# Fitting a nanobody to the RNA polymerase subunit RPC12/RpoP

A tyrosine on a β-strand offers its ring and hydroxyl at this site on the Pseudonocardiaceae DNA-directed RNA polymerase subunit RPC12/RpoP. All structures and binding effects here are computed, with none measured in a laboratory.

Target: MAGEQHASYADWQRTYGEYYDALPDRPGTACPNCGHHELRLVFVADESDRMGYAQFSCAHCGFGIHISLTTVPEGVEFEPITTPVEVLNARLPDFTLVHPPDAVDDDIEEVRF

Starting nanobody: QLQLVESGGGLVQAGGSLRLSCTASGSTEIMGWFRQGPGKEREFVAVIFVGFGKTYYVDSVKGRFTISRDNAKNTLYLQMNSLKSEDTAVYYCAAMSPYDPKRFYWGKGTRVTVSS

In silico complex, binder last:
């Protein structure tokens, strides 16, 4: 049940960066869309190098973004990339995806290593 | 929504090779292979992050299996060399669409039997 989308993809990317930089501490960052403090970040990564993807969403408004490749900070938990797909499908948050705008390089997702 | 069709399975002698294929009906961001052997649970084999080309393998197949993708054909491959009887399984292709990244899709599978 998603609310109205007010925040752009760029707003979500910037908010992800702020949220990520505070990890493993629980950030006080507000949702860029609704202003509530219900942001959630879930990593799915490989144990060998802690690299994988992430899903960053707000539990209040139901919007979020997908982070195509990122690194899990030390001390932060993640789902193994080896997890069976049906288990991942049940565990990952349900949200309405905010899409990047068409065909411009300034929409490239941030990758953190 | 995203459809995945595997092919290339069959019967092969130990030490032999097979190449599995999986064609996806739409855009994919992550693709991989899982397998289920007789009496066993489905296990991870290999995955590729499509745009970045980053790959991961379960230890038991490292050096023998190679995951790859032909972007123009939207087709995932698994080259399986030096096959062993323990590689006998149904191999499933799995993929995540960038438009529904919470959901992995998988196909019906293709059977690989390695005889001694």
């Amino acid at each position: 049940m998603a609310g109205e989308q007010h925040a752009s993809y760029a707003d979500w990317q910037r908010t992800y960066g702020e949220y990520y930089d505070a990890l493993p501490d629980r950030p006080g960052t507000a949702c860029p869309n609704c202003g509530h403090h219900e942001l959630r970040l879930v990593f799915v990564a490989d144990e060998s190098d802690r690299m994988g993807y992430a899903q960053f969403s707000c539990a209040h408004c139901g919007f979020g973004i997908h982070i195509s490749l990122t690194t899990v900070p030390e001390g932060v938990e993640f789902e193994p990339i080896t997890t069976p797909v049906e288990v991942l499908n049940a565990r990952l948050p349900d949200f309405t995806l905010v899409h990047p705008p068409d065909a411009v390089d300034d929409d490239i997702e941030e990758v953190r290593f | 929504q995203l459809q995945l069709v595997e092919s290339g399975g069959g019967l092969v002698q130990a030490g032999g090779s097979l190449r599995l294929s999986c064609t996806a009906s739409g855009s994919t961001e992550i693709m991989g292979w899982f397998r289920q052997g007789p009496g066993k649970e489905r296990e991870f084999v290999a995955v590729i992050f499509v745009g970045f080309g980053k790959t991961y393998y379960v230890d038991s197949v490292k050096g023998r299996f190679t995951i790859s993708r032909d972007n123009a054909k939207n087709t995932l491959y698994l080259q399986m060399n030096s096959l062993k009887s323990e590689d006998t399984a149904v191999y499933y292709c799995a993929a995540m669409s960038p438009y529904d990244p919470k959901r992995f899709y998988w196909g019906k599978g293709t059977r690989v039997t390695v005889s001694s």

Numbering is sequential along each chain and follows no antibody scheme. The tyrosine is target Y53, which initially meets binder I30, F49 and M96. Each trial edits the running best, beginning with the starting nanobody, and is compared with it.

## The binder's loops against the target's strands and helix

Trial 1 combines F52T, A94G, R103K and F104R, and ranks far worse. Binder F52 originally rests on target S68 and L69, and F104 on the target's helical V85 and L88, while binder A94 and R103 only graze the helix. The variant cannot be placed reliably. Losing two aromatic rings and bringing a charge to a hydrophobic patch are plausible causes, but the edits cannot be separated.

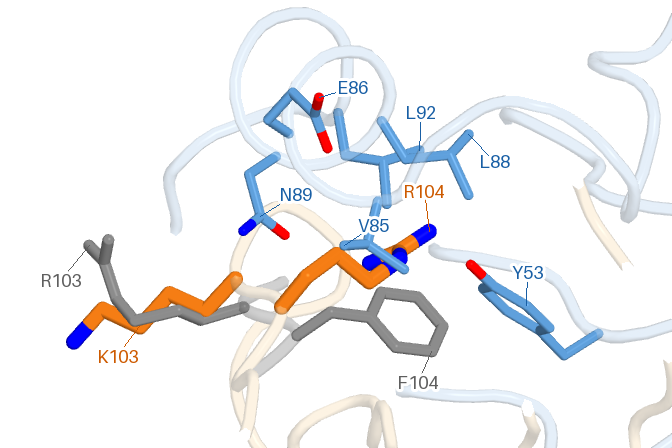
F104R and R103K are overlaid on the earlier pose near target Y53, V85, L88 and N89, with old side chains gray, new ones orange and target residues blue. In every panel, a dashed line is a polar contact in that particular model; the text counts only contacts that most of the models share.

Trial 2, Y56F, is predicted to bind far worse. Binder Y56, just past CDR2, lies against target D46 and D49 and hydrogen-bonds to D49. No dependable pose emerges for the variant, but only the hydroxyl is removed, which suggests that this acidic patch needs a hydrogen-bond donor.

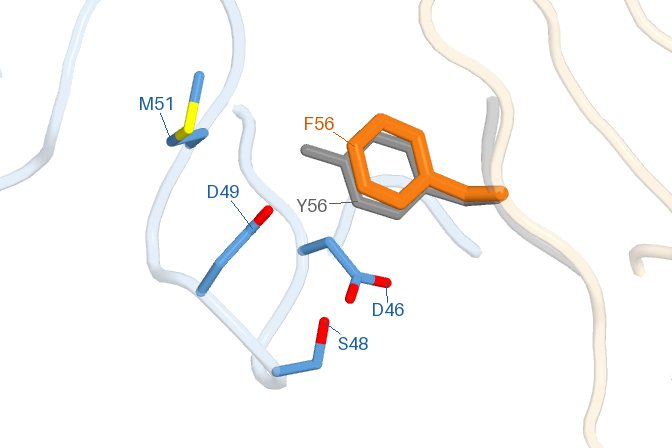
Y56F is overlaid on the earlier pose beside target D46, S48, D49 and M51.

In trial 3, M96K ranks worse. The binder's CDR3 methionine gives target Y53 a flexible, nonpolar neighbor. The lysine's position is uncertain, though its charge would probably be costly to bury there.

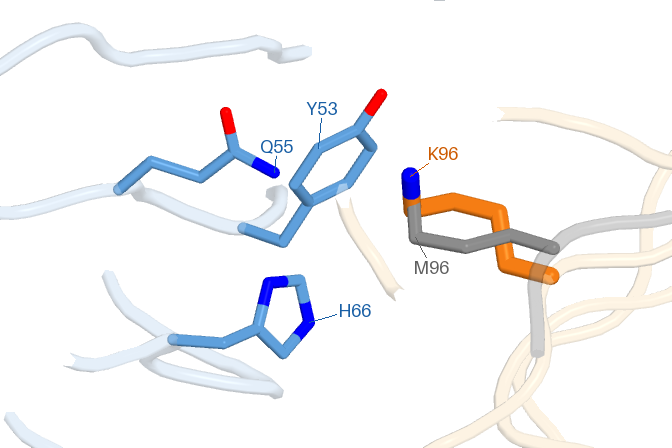
M96K is shown with target Y53, Q55 and H66.

K102D, trial 4, is strongly disfavored by the calculation. Binder K102, also in CDR3, runs along target L92, P93 and D94. Aspartate is shorter and may be repelled by D94, although there is no trustworthy pose to confirm this.

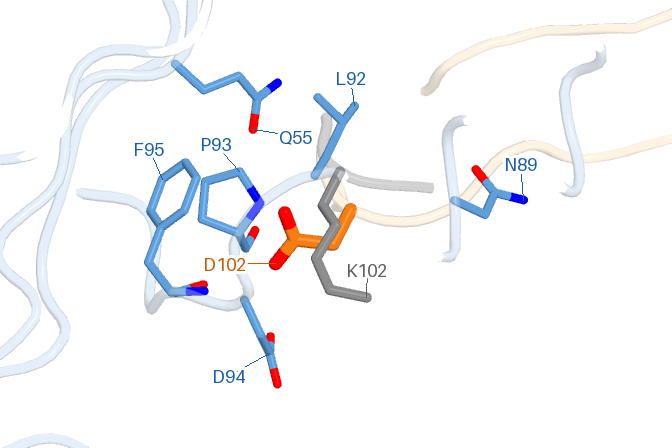
K102D is overlaid on the earlier pose near target L92, P93, D94 and F95.

Trial 5 makes F52G and ranks worse. Glycine removes the CDR2 ring that covers target S68 and L69, and the new binding geometry is unresolved. The lost packing is the likely cost, perhaps along with a floppier loop.

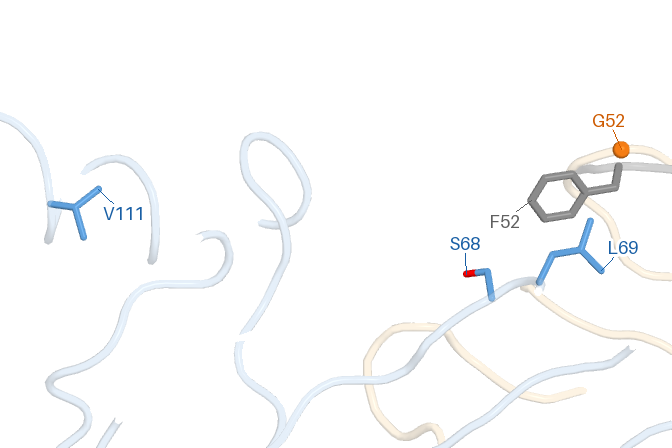
F52G appears beside target S68, L69 and V111.

Trial 6, Y56L, is predicted to bind worse. Like phenylalanine, leucine cannot hydrogen-bond to target D49, so both results point to the hydroxyl. With neither variant reliably placed, the contacts do not explain why leucine costs less.

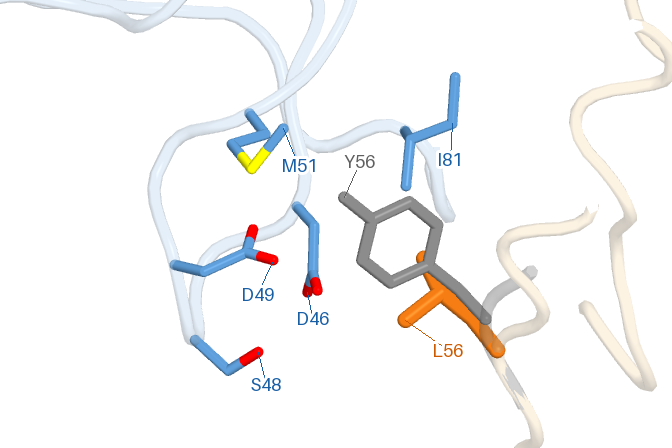
Y56L is shown with target D46, D49, M51 and I81.

In trial 7, I30V ranks worse. Binder I30 in CDR1 touches target Y53, and valine is one carbon shorter. The variant's contacts are uncertain, but it may simply fall short of the ring.

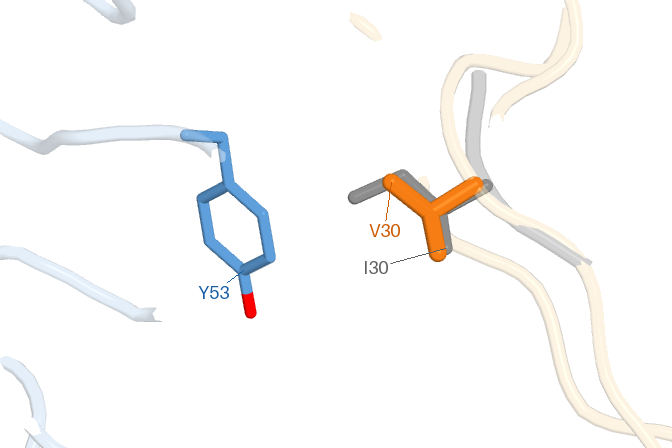
I30V is drawn next to target Y53.

Trial 8 brings together F49L, F52Y, Y56L and Y99F, and the calculation strongly disfavors it. Before the edits, binder F49 spans target G52, Y53, L69 and I81, and binder Y99 meets target H99. Afterward, no clear pose is found. Y56L is already unfavorable alone, and shrinking F49 may add to the loss, but the individual shares are unknown.

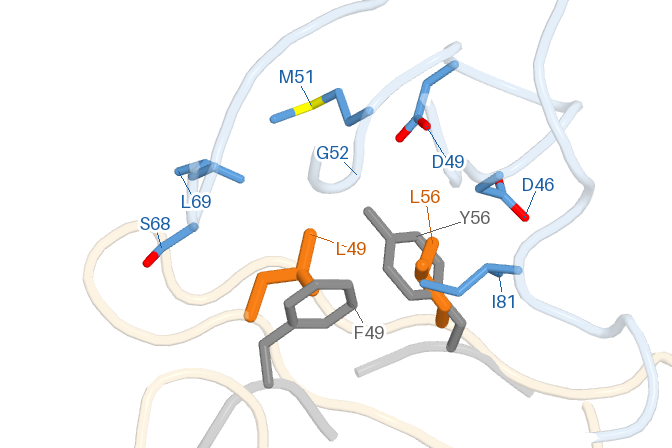
F49L and Y56L appear among target D46, D49, G52, L69 and I81.

Y99R, in trial 9, ranks worse. It replaces the binder ring that lies against target H99 with a flexible cation whose position is unresolved. Either the changed packing or the added positive charge could be responsible.

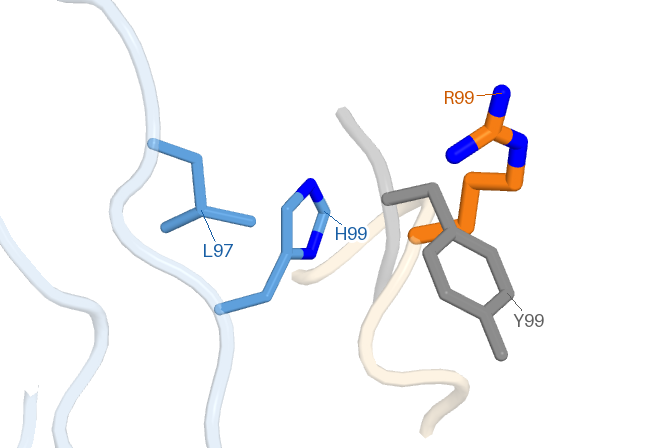
Binder Y99R is shown with target L97 and H99.

## Around target S68 and V85

Trial 10, G51R, ranks far better and becomes the running best. Binder G51 in CDR2 has no lasting contact with the target, whereas arginine reaches out to hydrogen-bond with target S68. The gain plausibly comes from adding a polar contact without giving up an existing side chain.

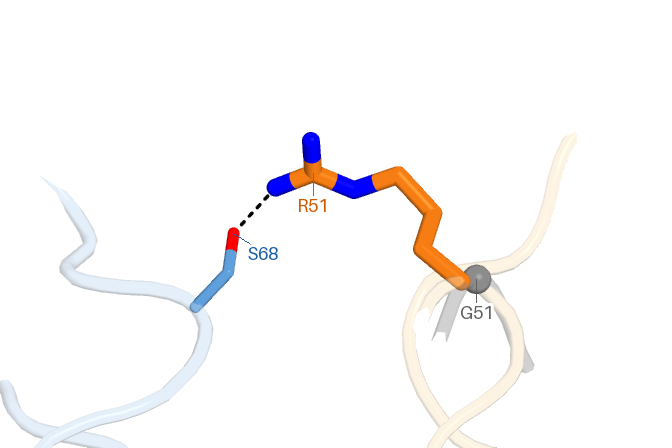
G51R is drawn beside target S68.

In trial 11, F104L is predicted to bind far worse. In the running best, binder F104 sits on target V85 and makes a backbone hydrogen bond to N89. Leucine yields no convincing pose. Since it is also nonpolar, hydrophobicity alone seems insufficient, and the ring's size or flatness probably matters.

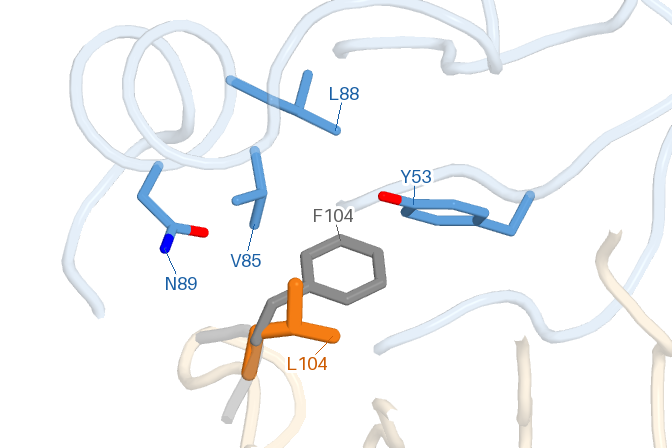
F104L appears with target Y53, V85, L88 and N89.

Trial 12 makes R51L and ranks far worse, so R51 stays. The variant cannot be positioned with confidence, but a leucine side chain cannot hydrogen-bond to target S68. This suggests that arginine's advantage over glycine lies in its reach and polar tip more than its bulk.

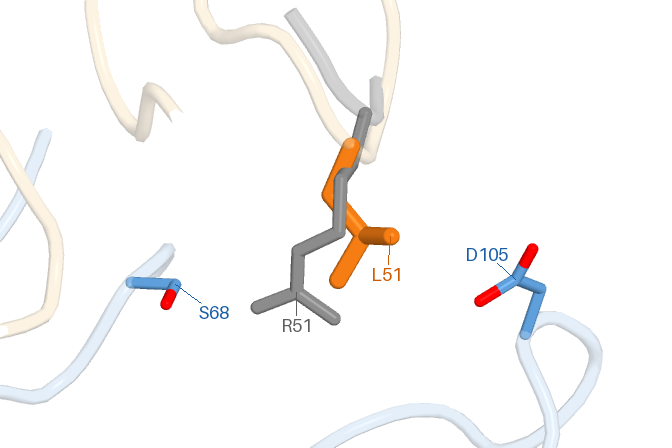
R51L is shown near target S68 and D105.

## Target D94 to H99 and the neighboring surfaces

K102T, trial 13, is strongly favored by the calculation and joins R51 in the running best. Just before this edit, binder K102 forms a salt bridge with target D94. Threonine gives that up and fits against both D94 and F95. Elsewhere, binder Y56 gains a hydrogen bond to the backbone of target M51, while binder F104 and W106 gain packing against target Y53 and E86, respectively.

A compact, neutral residue may let the whole interface seat better. Aspartate is compact too, so its poor showing more likely reflects its negative charge than the loss of lysine.

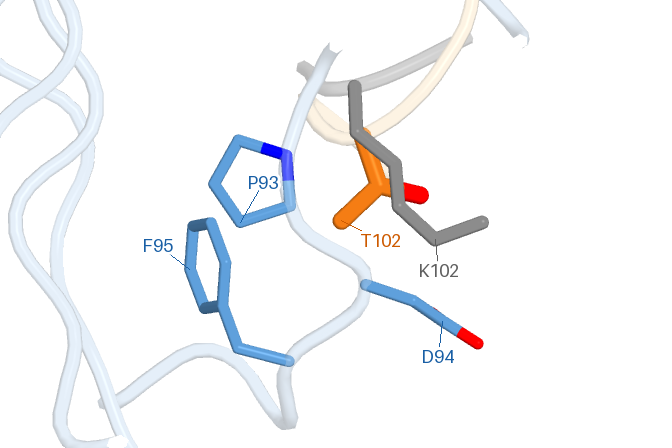
K102T is drawn with target P93, D94 and F95.

Trial 14, Y99E, ranks about the same and is not kept. By now binder Y99 only brushes target L97 and D105, and glutamate is similarly peripheral near L97 and H99. The ring appears dispensable here, so the earlier Y99R loss may reflect positive charge or the different background.

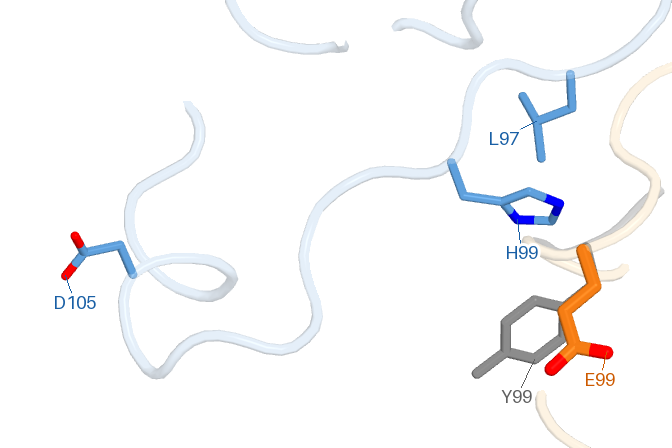
Binder Y99E appears near target L97, H99 and D105.

Trial 15 combines A94V, Y99E, T102Y and F104W, and is predicted to bind better, so all four edits carry forward. Binder V94 now presses against target V85, which alanine only skims. Binder W104 retains the packing against target Y53, V85 and L88 and the backbone bond to N89. It also hydrogen-bonds to Y53, something an indole can do and a phenyl ring cannot. Binder Y102 trades target D94 and F95 for H66 and L97, while E99 has no stable contact.

The pose also shifts. Binder framework residue F34 gains target T82, T83 and P84, while binder E29 loses target H66 and binder F49 loses I81. Fuller coverage of the helix and Y53 may explain the gain, but no single edit can be credited.

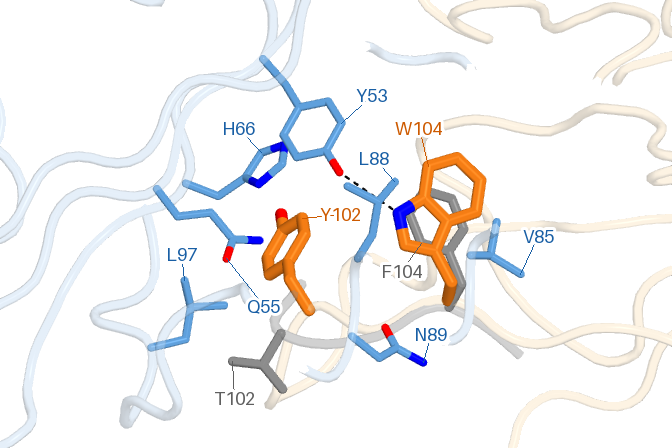
F104W and T102Y are shown with target Y53, H66, V85, L88, N89 and L97.

Trial 16, F52P, ranks worse. Proline keeps contact with target L69 and reaches I108, but no longer covers S68. Binder R51 also loses its hydrogen bond to S68, and binder K54 its packing against target M51. Proline probably reshapes CDR2 in addition to removing the aromatic ring, as glycine does.

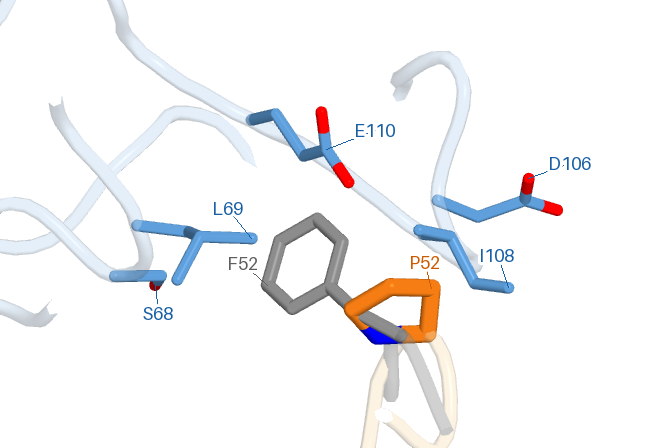
F52P is drawn near target S68, L69 and I108.

## The interface as a whole

The overall best comes from trial 15. It carries G51R, A94V, Y99E, K102Y and F104W relative to the start, ranks far better than that design, and has a confidently predicted interface.

Final nanobody: QLQLVESGGGLVQAGGSLRLSCTASGSTEIMGWFRQGPGKEREFVAVIFVRFGKTYYVDSVKGRFTISRDNAKNTLYLQMNSLKSEDTAVYYCVAMSPEDPYRWYWGKGTRVTVSS

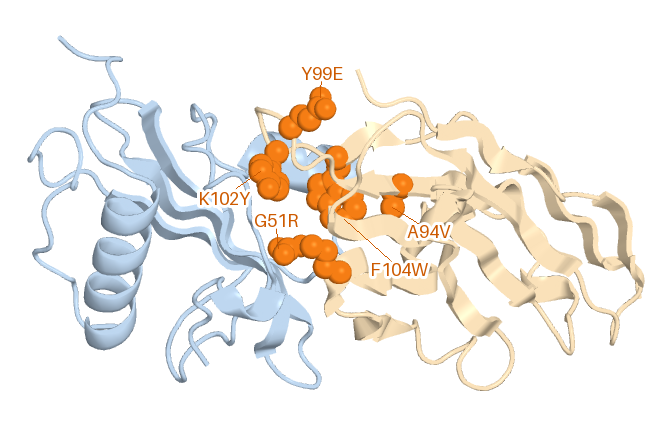
The final complex shows the target in pale blue and the binder in pale orange, with side chains that differ from the start as orange spheres.

The predictions favor a binder that covers target Y53 and the V85–L88 helix with substantial hydrophobic side chains. That means keeping binder I30 and M96 and a large aromatic at 104, with F34, F49, V94 and W106 supplying further modelled packing. Around CDR2, they favor a long hydrogen-bond donor at 51 for target S68, phenylalanine at 52 over S68 and L69, and tyrosine at 56 for target D49. Binder 102 does best with a neutral residue, either threonine or, alongside other edits, tyrosine. Position 99 accepts glutamate.

The calculation disfavors trimming binder 30, 52 or 104, or removing the donors at 51 and 56. It also argues against positive charge at 96 or 99, negative charge at 102 beside target D94, and proline at 52.